# Side-chain swaps in a minibinder against a DUF7480 protein

The target is a DUF7480 domain-containing protein from an unclassified Pseudomonas.

Target sequence: MMNKPLVLAAVILVGGCHGGAHAPQAYRAQVAAENGQLCVTLPDTRPGEYLRSLNIEDATTPRQGRVLGYPWQPGQYQPAAAGQCLPLLGYGFEAGHRYNLAVTVAVPDAQAGNGIGSGRFFSASFTLQGQPGAWQVVGEGR

Starting binder sequence: SEEERFQEKIKELYKLIKKAAKYIAKKQPSDEEAYELMEKVEKEANKEIDEEDLSEDKKHRLKIFVKFFLANQYIEELQKQQ

Predicted complex (target, then binder):
């Protein structure tokens, strides 16, 4: 009863129902200024994918990394629409700063880990110049 | 190919990240302590990434992946404790 049976149970679980922890595939996000507004877009999406996370790091001041989450509850999922500007969740960008950004999308599943949902990770690096309402994006994709 | 090596490294780092995030979350650290622990994990992963036969662009993207996905996994592990 004590310690060895837990190891056997873990092995059985790994062989059975645990197989949903798939590594994400990694892609590029696109970053541009549209009508002076910073616009982050995904090059493609798949049916049933929703926005899960937004990560932004100010690489000019590395101590200010931010982990932001899109709503991840039934009834509140935000569709991942290819080519549309993503909500940036009120992040305060600064002129002349360089940023690293990533967006994760996933398929919601009530039984997480059963192999239905797969995450995709989209990243970009860019320098932002100008001012709010008149942004210019430089160095994107480098 | 380089793209195949890149995606394979993503899979390896993902497994490392899952283990590290779970370990860190179980310690129930303060925000500052969590940041320091994750930074140590990032530093070790970055050393592995720098040894890969990959372009600097792909190495940079792997480092972004480690930093951000580790933070995401840590938050997810914390939420499981509630």
């Amino acid at each position: 009863m004590m310690n060895k049976p837990l190891v056997l149970a873990a092995v059985i679980l790994v062989g059975g129902c645990h197989g949903g922890a798939h590594a994400p595939q990694a892609y590029r996000a696109q970053v541009a200024a549209e009508n002076g507004q910073l616009c982050v877009t995904l090059p493609d999406t798949r049916p049933g994918e929703y926005l899960r996370s937004l990560n932004i790091e100010d690489a000019t001041t590395p101590r200010q990394g931010r982990v932001l989450g899109y709503p991840w509850q039934p009834g509140q999922y935000q569709p991942a629409a290819a080519g549309q500007c993503l909500p940036l969740l009120g992040y305060g960008f600064e002129a002349g700063h360089r940023y690293n950004l990533a967006v994760t999308v996933a398929v919601p599943d009530a039984q997480a880990g059963n192999g239905i949902g797969s995450g995709r990770f989209f990243s970009a690096s860019f320098t932002l110049q100008g001012q709010p309402g008149a942004w210019q994006v430089v160095g994107e994709g480098r | 190919s380089e793209e195949e090596r890149f995606q394979e490294k993503i899979k390896e780092l993902y497994k490392l990240i899952k283990k590290a995030a779970k370990y860190i979350a179980k310690k129930q650290p303060s925000d500052e302590e969590a940041y320091e622990l994750m930074e140590k994990v990032e530093k070790e992963a970055n050393k592995e990434i720098d040894e890969e036969d990959l372009s600097e662009d792909k190495k940079h993207r792997l480092k972004i992946f480690v930093k951000f996905f580790l933070a995401n996994q840590y938050i997810e592990e914390l939420q499981k404790q509630q």

All structures and binding effects here are computed predictions, not measurements.

## 1. R61K/F65H

Problem: On binder helix 3, R61 rests against the like-charged target R28, and F65 against target P24 and F121. Would R61K/F65H hurt the binder's grip?

Solution: Yes, predicted binding weakens greatly, and the binder cannot be placed reliably. Polar histidine may suit the hydrophobic P24/F121 patch poorly, though either swap could be responsible.

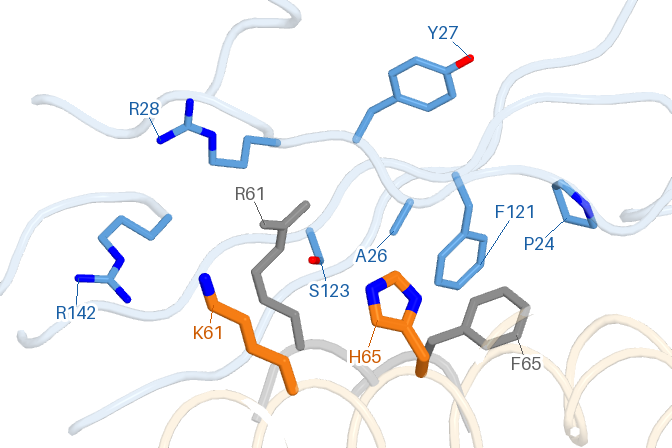
R61K/F65H, with old side chains gray, new ones orange and target residues, including P24, R28 and F121, blue. Each close-up shows one of several predicted models, with close polar atoms joined by dashes; only those that persist from model to model count as bonds in the text.

## 2. I64M

Problem: Binder I64, on helix 3, touches target N100. Assume I64M is introduced. Is binding predicted to drop?

Solution: No, it is predicted to stay level, so the parent sequence stands. Methionine keeps N100 and reaches target S123, while binder E76 gains a hydrogen bond to target N114. Ordering a more flexible side chain may offset these additions.

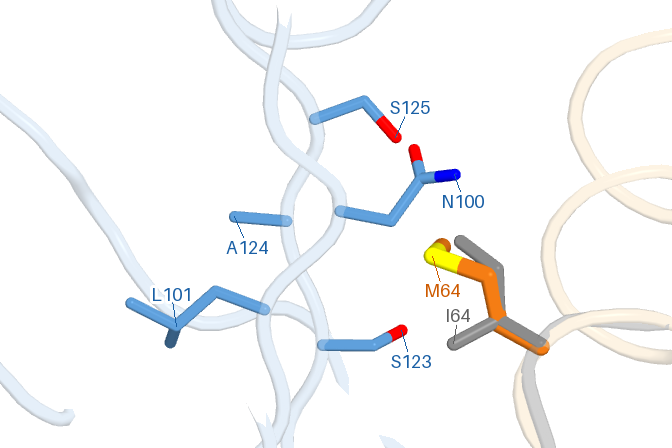
I64M near target N100 and S123, with the old binder overlaid on the new pose.

## 3. Q7K/N72W

Problem: Binder Q7 (helix 1) hydrogen-bonds to the backbone of target A26, and binder N72 (helix 3) to target N55. If I introduce Q7K/N72W, does binding go down?

Solution: Yes, modelled binding drops sharply. Lysine finds no lasting partner, while tryptophan lies against target R52 and I116. The added bulk apparently cannot replace the lost hydrogen bonds, although the swaps' effects cannot be separated.

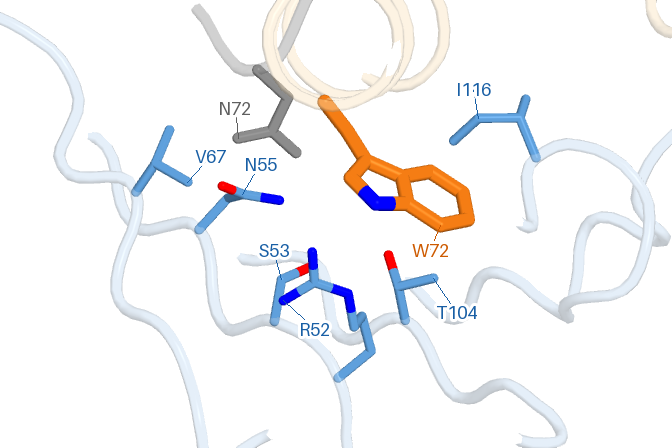
N72W among target R52, N55 and I116.

## 4. Y14E/F68M

Problem: Binder Y14 (helix 1) lines the target loop A21–P24. Binder F68 (helix 3) covers target N55–E57, N100–A102 and F121. Does Y14E/F68M strengthen, weaken or preserve binding, by your best estimate?

Solution: It weakens it, by this estimate. Methionine keeps most of the ring's partners and adds a backbone hydrogen bond with target N55, but glutamate lets go of the loop. The binder shifts: its E76 bonds to the target G117 backbone, while its F6, Q7 and K11 disengage. Loosening of helix 1 plausibly explains the pair's cost.

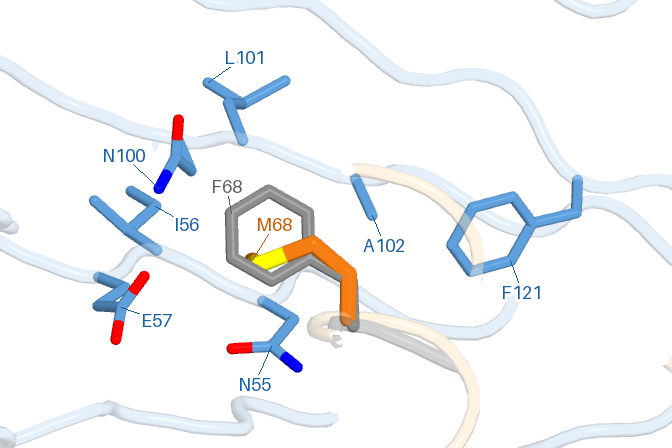
F68M near target N55, A102 and F121, with the old binder overlaid on the new pose.

## 5. N72H

Problem: The amide of binder N72 hydrogen-bonds to target N55. Give me a call on N72H: keep, cut or indifferent?

Solution: Cut; predicted binding is far worse. Histidine makes no persistent contact, and the binder moves. Although histidine can form hydrogen bonds, its ring probably cannot reproduce the small amide's geometry here.

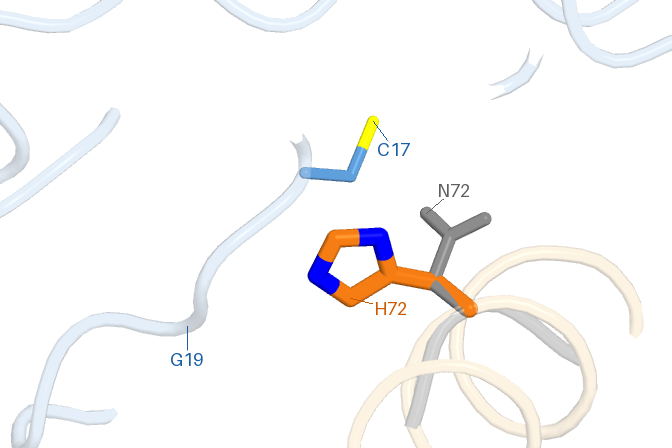
N72H with target C17 and G19, the old binder overlaid on the new pose.

## 6. Q7L/I75A

Problem: Binder Q7 bonds to the target A26 backbone, and binder I75 (helix 3) touches target V67. Say whether Q7L/I75A raises binding.

Solution: It doesn't; computed binding falls steeply. Neither new residue holds on to the target. Leucine's side chain cannot hydrogen-bond and alanine has little reach, but this variant alone cannot show which loss matters.

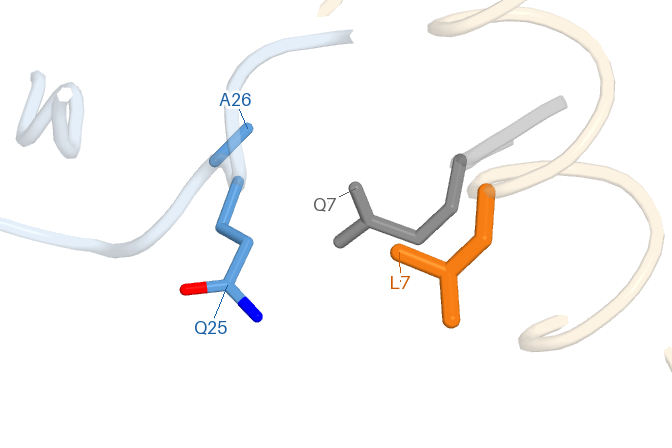
Q7L beside target Q25 and A26.

## 7. D57N/F65I

Problem: On binder helix 3, D57 forms a salt bridge with target R28, and F65 meets target P24 and F121. Would D57N/F65I hurt the binder's grip?

Solution: Yes, it is expected to weaken binding greatly. The salt bridge becomes a hydrogen bond, isoleucine retains only F121, and binder F6 and I10 leave target A26. Lost charge pairing and poorer packing may both contribute.

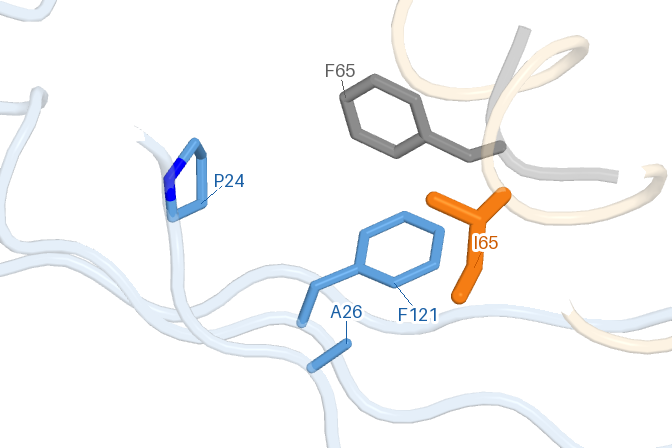
F65I beside target P24, A26 and F121.

## 8. I10L/I64F

Problem: Binder I10 (helix 1) rests on target A26, and binder I64 on target N100. Assume I10L/I64F is introduced. Is binding predicted to drop?

Solution: Yes, it is predicted to drop a long way, and no dependable bound arrangement emerges. Phenylalanine may crowd the target's strands, though leucine's different branching at position 10 could also matter.

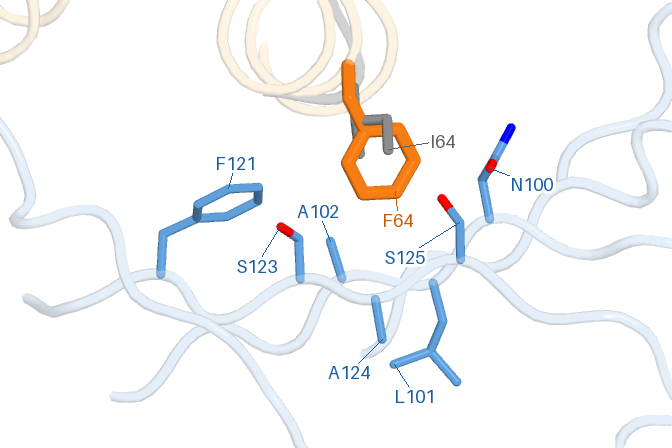
I64F near target N100, F121 and S123.

## 9. F65L

Problem: The ring of binder F65 spans target P24 and F121. If I introduce F65L alone, does binding go down?

Solution: Yes, predicted binding drops. Leucine, like isoleucine, keeps F121 but misses P24. The binder repositions, its Q73 meeting target I116 while its F6, Q7 and I10 lose target A26. The ring's reach seems to help keep helix 1 seated.

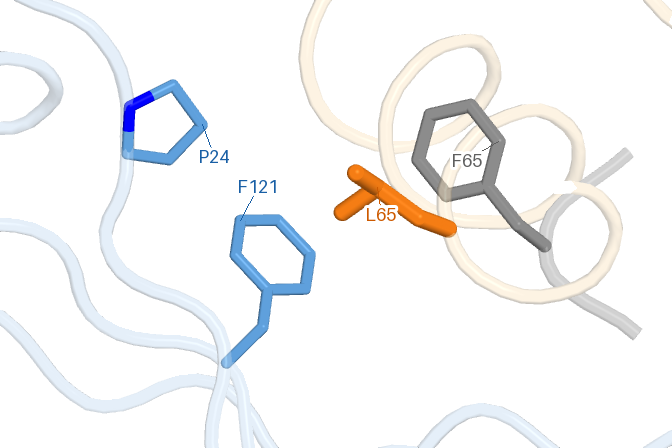
F65L beside target P24 and F121.

## 10. H60N

Problem: Binder H60, on helix 3, hydrogen-bonds to target N100 and S125. What is your best estimate: does H60N strengthen, weaken or preserve binding?

Solution: It weakens it, by this prediction. Asparagine has no stable partner and the binder shifts, bringing its I64 against target S123. The shorter side chain probably cannot span the distance that histidine bridges.

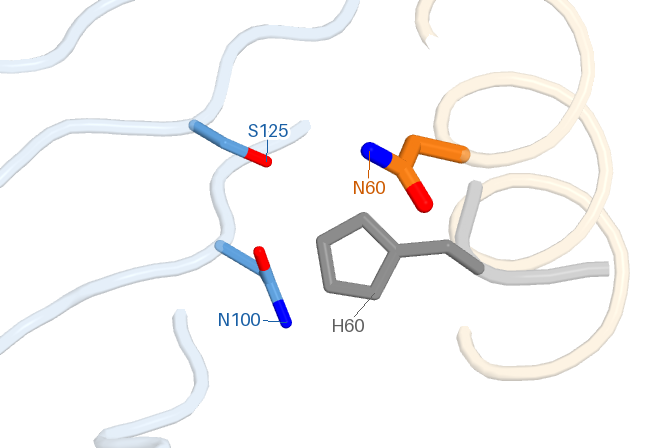
H60N beside target N100 and S125.

## 11. Y35E

Problem: Binder Y35, on helix 2, has no lasting contact with the target. Make a call on Y35E: keep, cut or indifferent?

Solution: Keep; predicted binding improves, and Y35E joins the parent sequence. Glutamate touches target Q64, whose amide may suit a polar neighbour, though this contact offers only a tentative explanation.

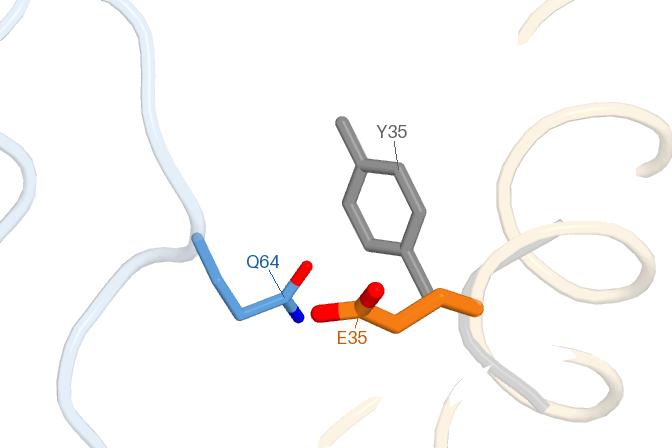
Y35E beside target Q64, with the old binder overlaid on the new pose.

## 12. Y14F

Problem: In the new parent sequence, binder Y14 touches target H22, A23, P24 and G117. Say whether Y14F raises binding.

Solution: It doesn't; it lowers modelled binding. Phenylalanine keeps those neighbours and adds target A21 as the binder shifts, so the contacts do not explain the loss. Tyrosine's hydroxyl may favor a better orientation.

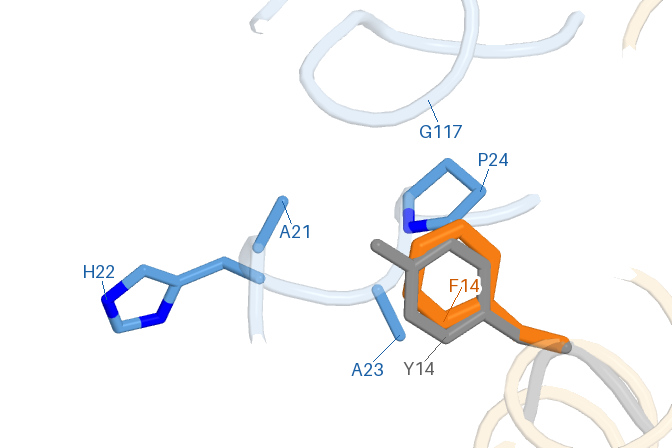
Y14F beside target A21–P24 and G117.

## 13. I75A

Problem: Binder I75 makes hydrophobic contact with target V67. Would I75A alone hurt the binder's grip?

Solution: No, binding is expected to hold steady, and the parent sequence is retained. Alanine gives up V67, so that contact appears dispensable. This points to Q7L as the main liability in variant 6, although that variant lacks Y35E.

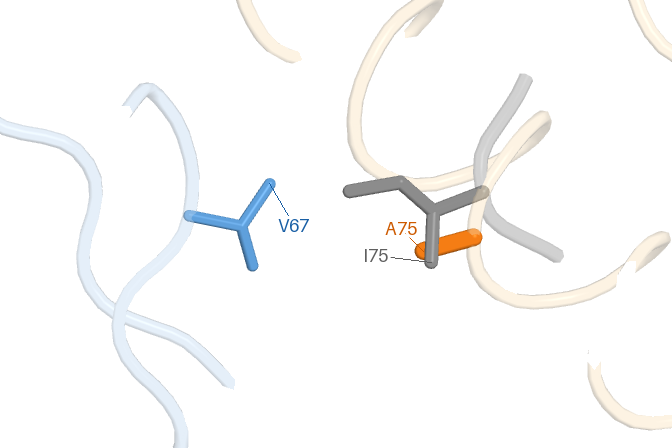
I75A beside target V67.

## 14. K58Y/I64L

Problem: On binder helix 3, K58 has no regular target partner, while I64 touches target N100. Assume K58Y/I64L is introduced. Is binding predicted to drop?

Solution: No, it is predicted to rise, and both swaps enter the parent sequence. Tyrosine finds no partner either, and leucine still meets N100, so the contacts leave the gain unexplained. Leucine may fit better or stabilize the helix, but neither swap can be credited alone.

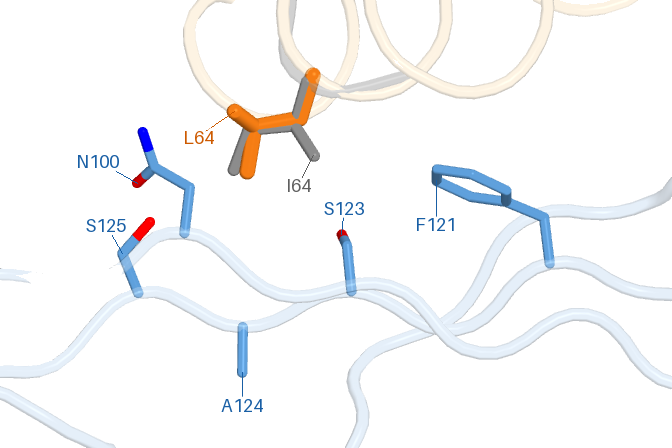
I64L near target N100, F121 and S123.

## 15. L64S

Problem: Binder L64 now sits against target N100. If I introduce L64S, does binding go down?

Solution: Yes, computed binding drops sharply, leaving the binder's placement uncertain. Small, polar serine probably fails to fill a space that leucine, isoleucine and methionine can all occupy.

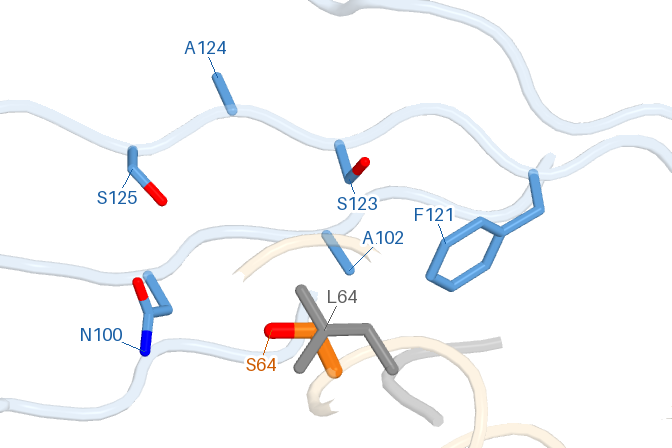
L64S near target N100, A102 and F121.

## 16. E48T

Problem: Binder E48, on helix 2, does not consistently touch the target. By your best estimate, does E48T strengthen, weaken or preserve binding?

Solution: It preserves it, by this estimate, and is not carried forward. Threonine likewise makes no sustained contact, suggesting that this position contributes little to the interface.

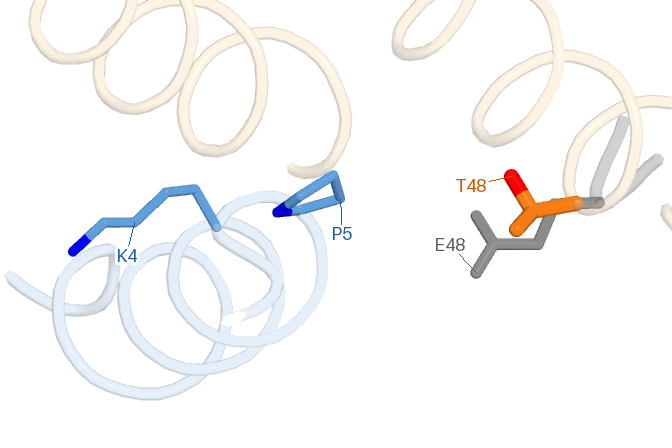
E48T with target K4 and P5.

## 17. K19S/K67R

Problem: Binder K19 (helix 1) has no stable target partner, while binder K67 (helix 3) forms a salt bridge with target E57. Give me a call on K19S/K67R: keep, cut or indifferent?

Solution: Indifferent; predicted binding is flat, so neither swap is adopted. Serine remains unengaged. Arginine keeps the bridge and also touches target R63 as the binder shifts. Preserving the positive charge is probably what counts.

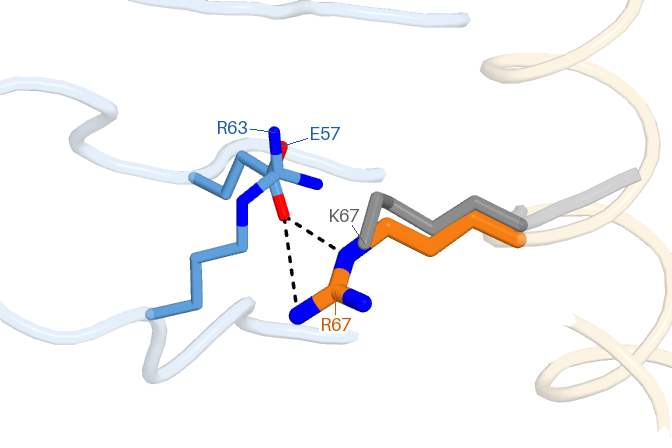
K67R beside target E57 and R63.

## What this target wants from a binder

The best design carries Y35E/K58Y/I64L and is predicted to bind far better than the starting binder, with a confidently modelled interface.

Final sequence: SEEERFQEKIKELYKLIKKAAKYIAKKQPSDEEAEELMEKVEKEANKEIDEEDLSEDYKHRLKLFVKFFLANQYIEELQKQQ

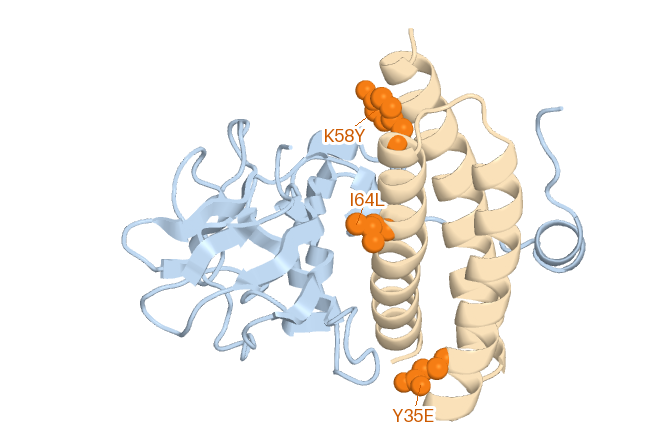
The final complex, with the target pale blue, the binder pale orange and the Y35E/K58Y/I64L side chains as orange spheres.

The predictions favor an aromatic core on binder helix 3: F65 spanning target P24 and F121, F68 covering the strands around target A102, and F69 meeting target P24, I116 and G117. Beside them, position 64 suits a medium-sized hydrophobic residue against target N100. On helix 1, the models favor F6 and I10 against target A26, Q7 bonding to its backbone, and Y14 along the target's H22–P24 loop.

Polar partners surround this core. Binder H60 bonds to target S125, and binder N72 to target S53 and N55. Binder D57 pairs with target R28, and lysine or arginine at 67 with target E57. Binder E35 and Y58 accompany the predicted gains, although neither steadily touches the target in the final model. Positions 19, 48 and 75 tolerate the swaps tried.

The predictions argue most directly against serine at 64, histidine at 72, asparagine at 60, leucine at 65 and phenylalanine at 14. Paired swaps also caution against replacing binder Q7 or putting a bulky ring at 64.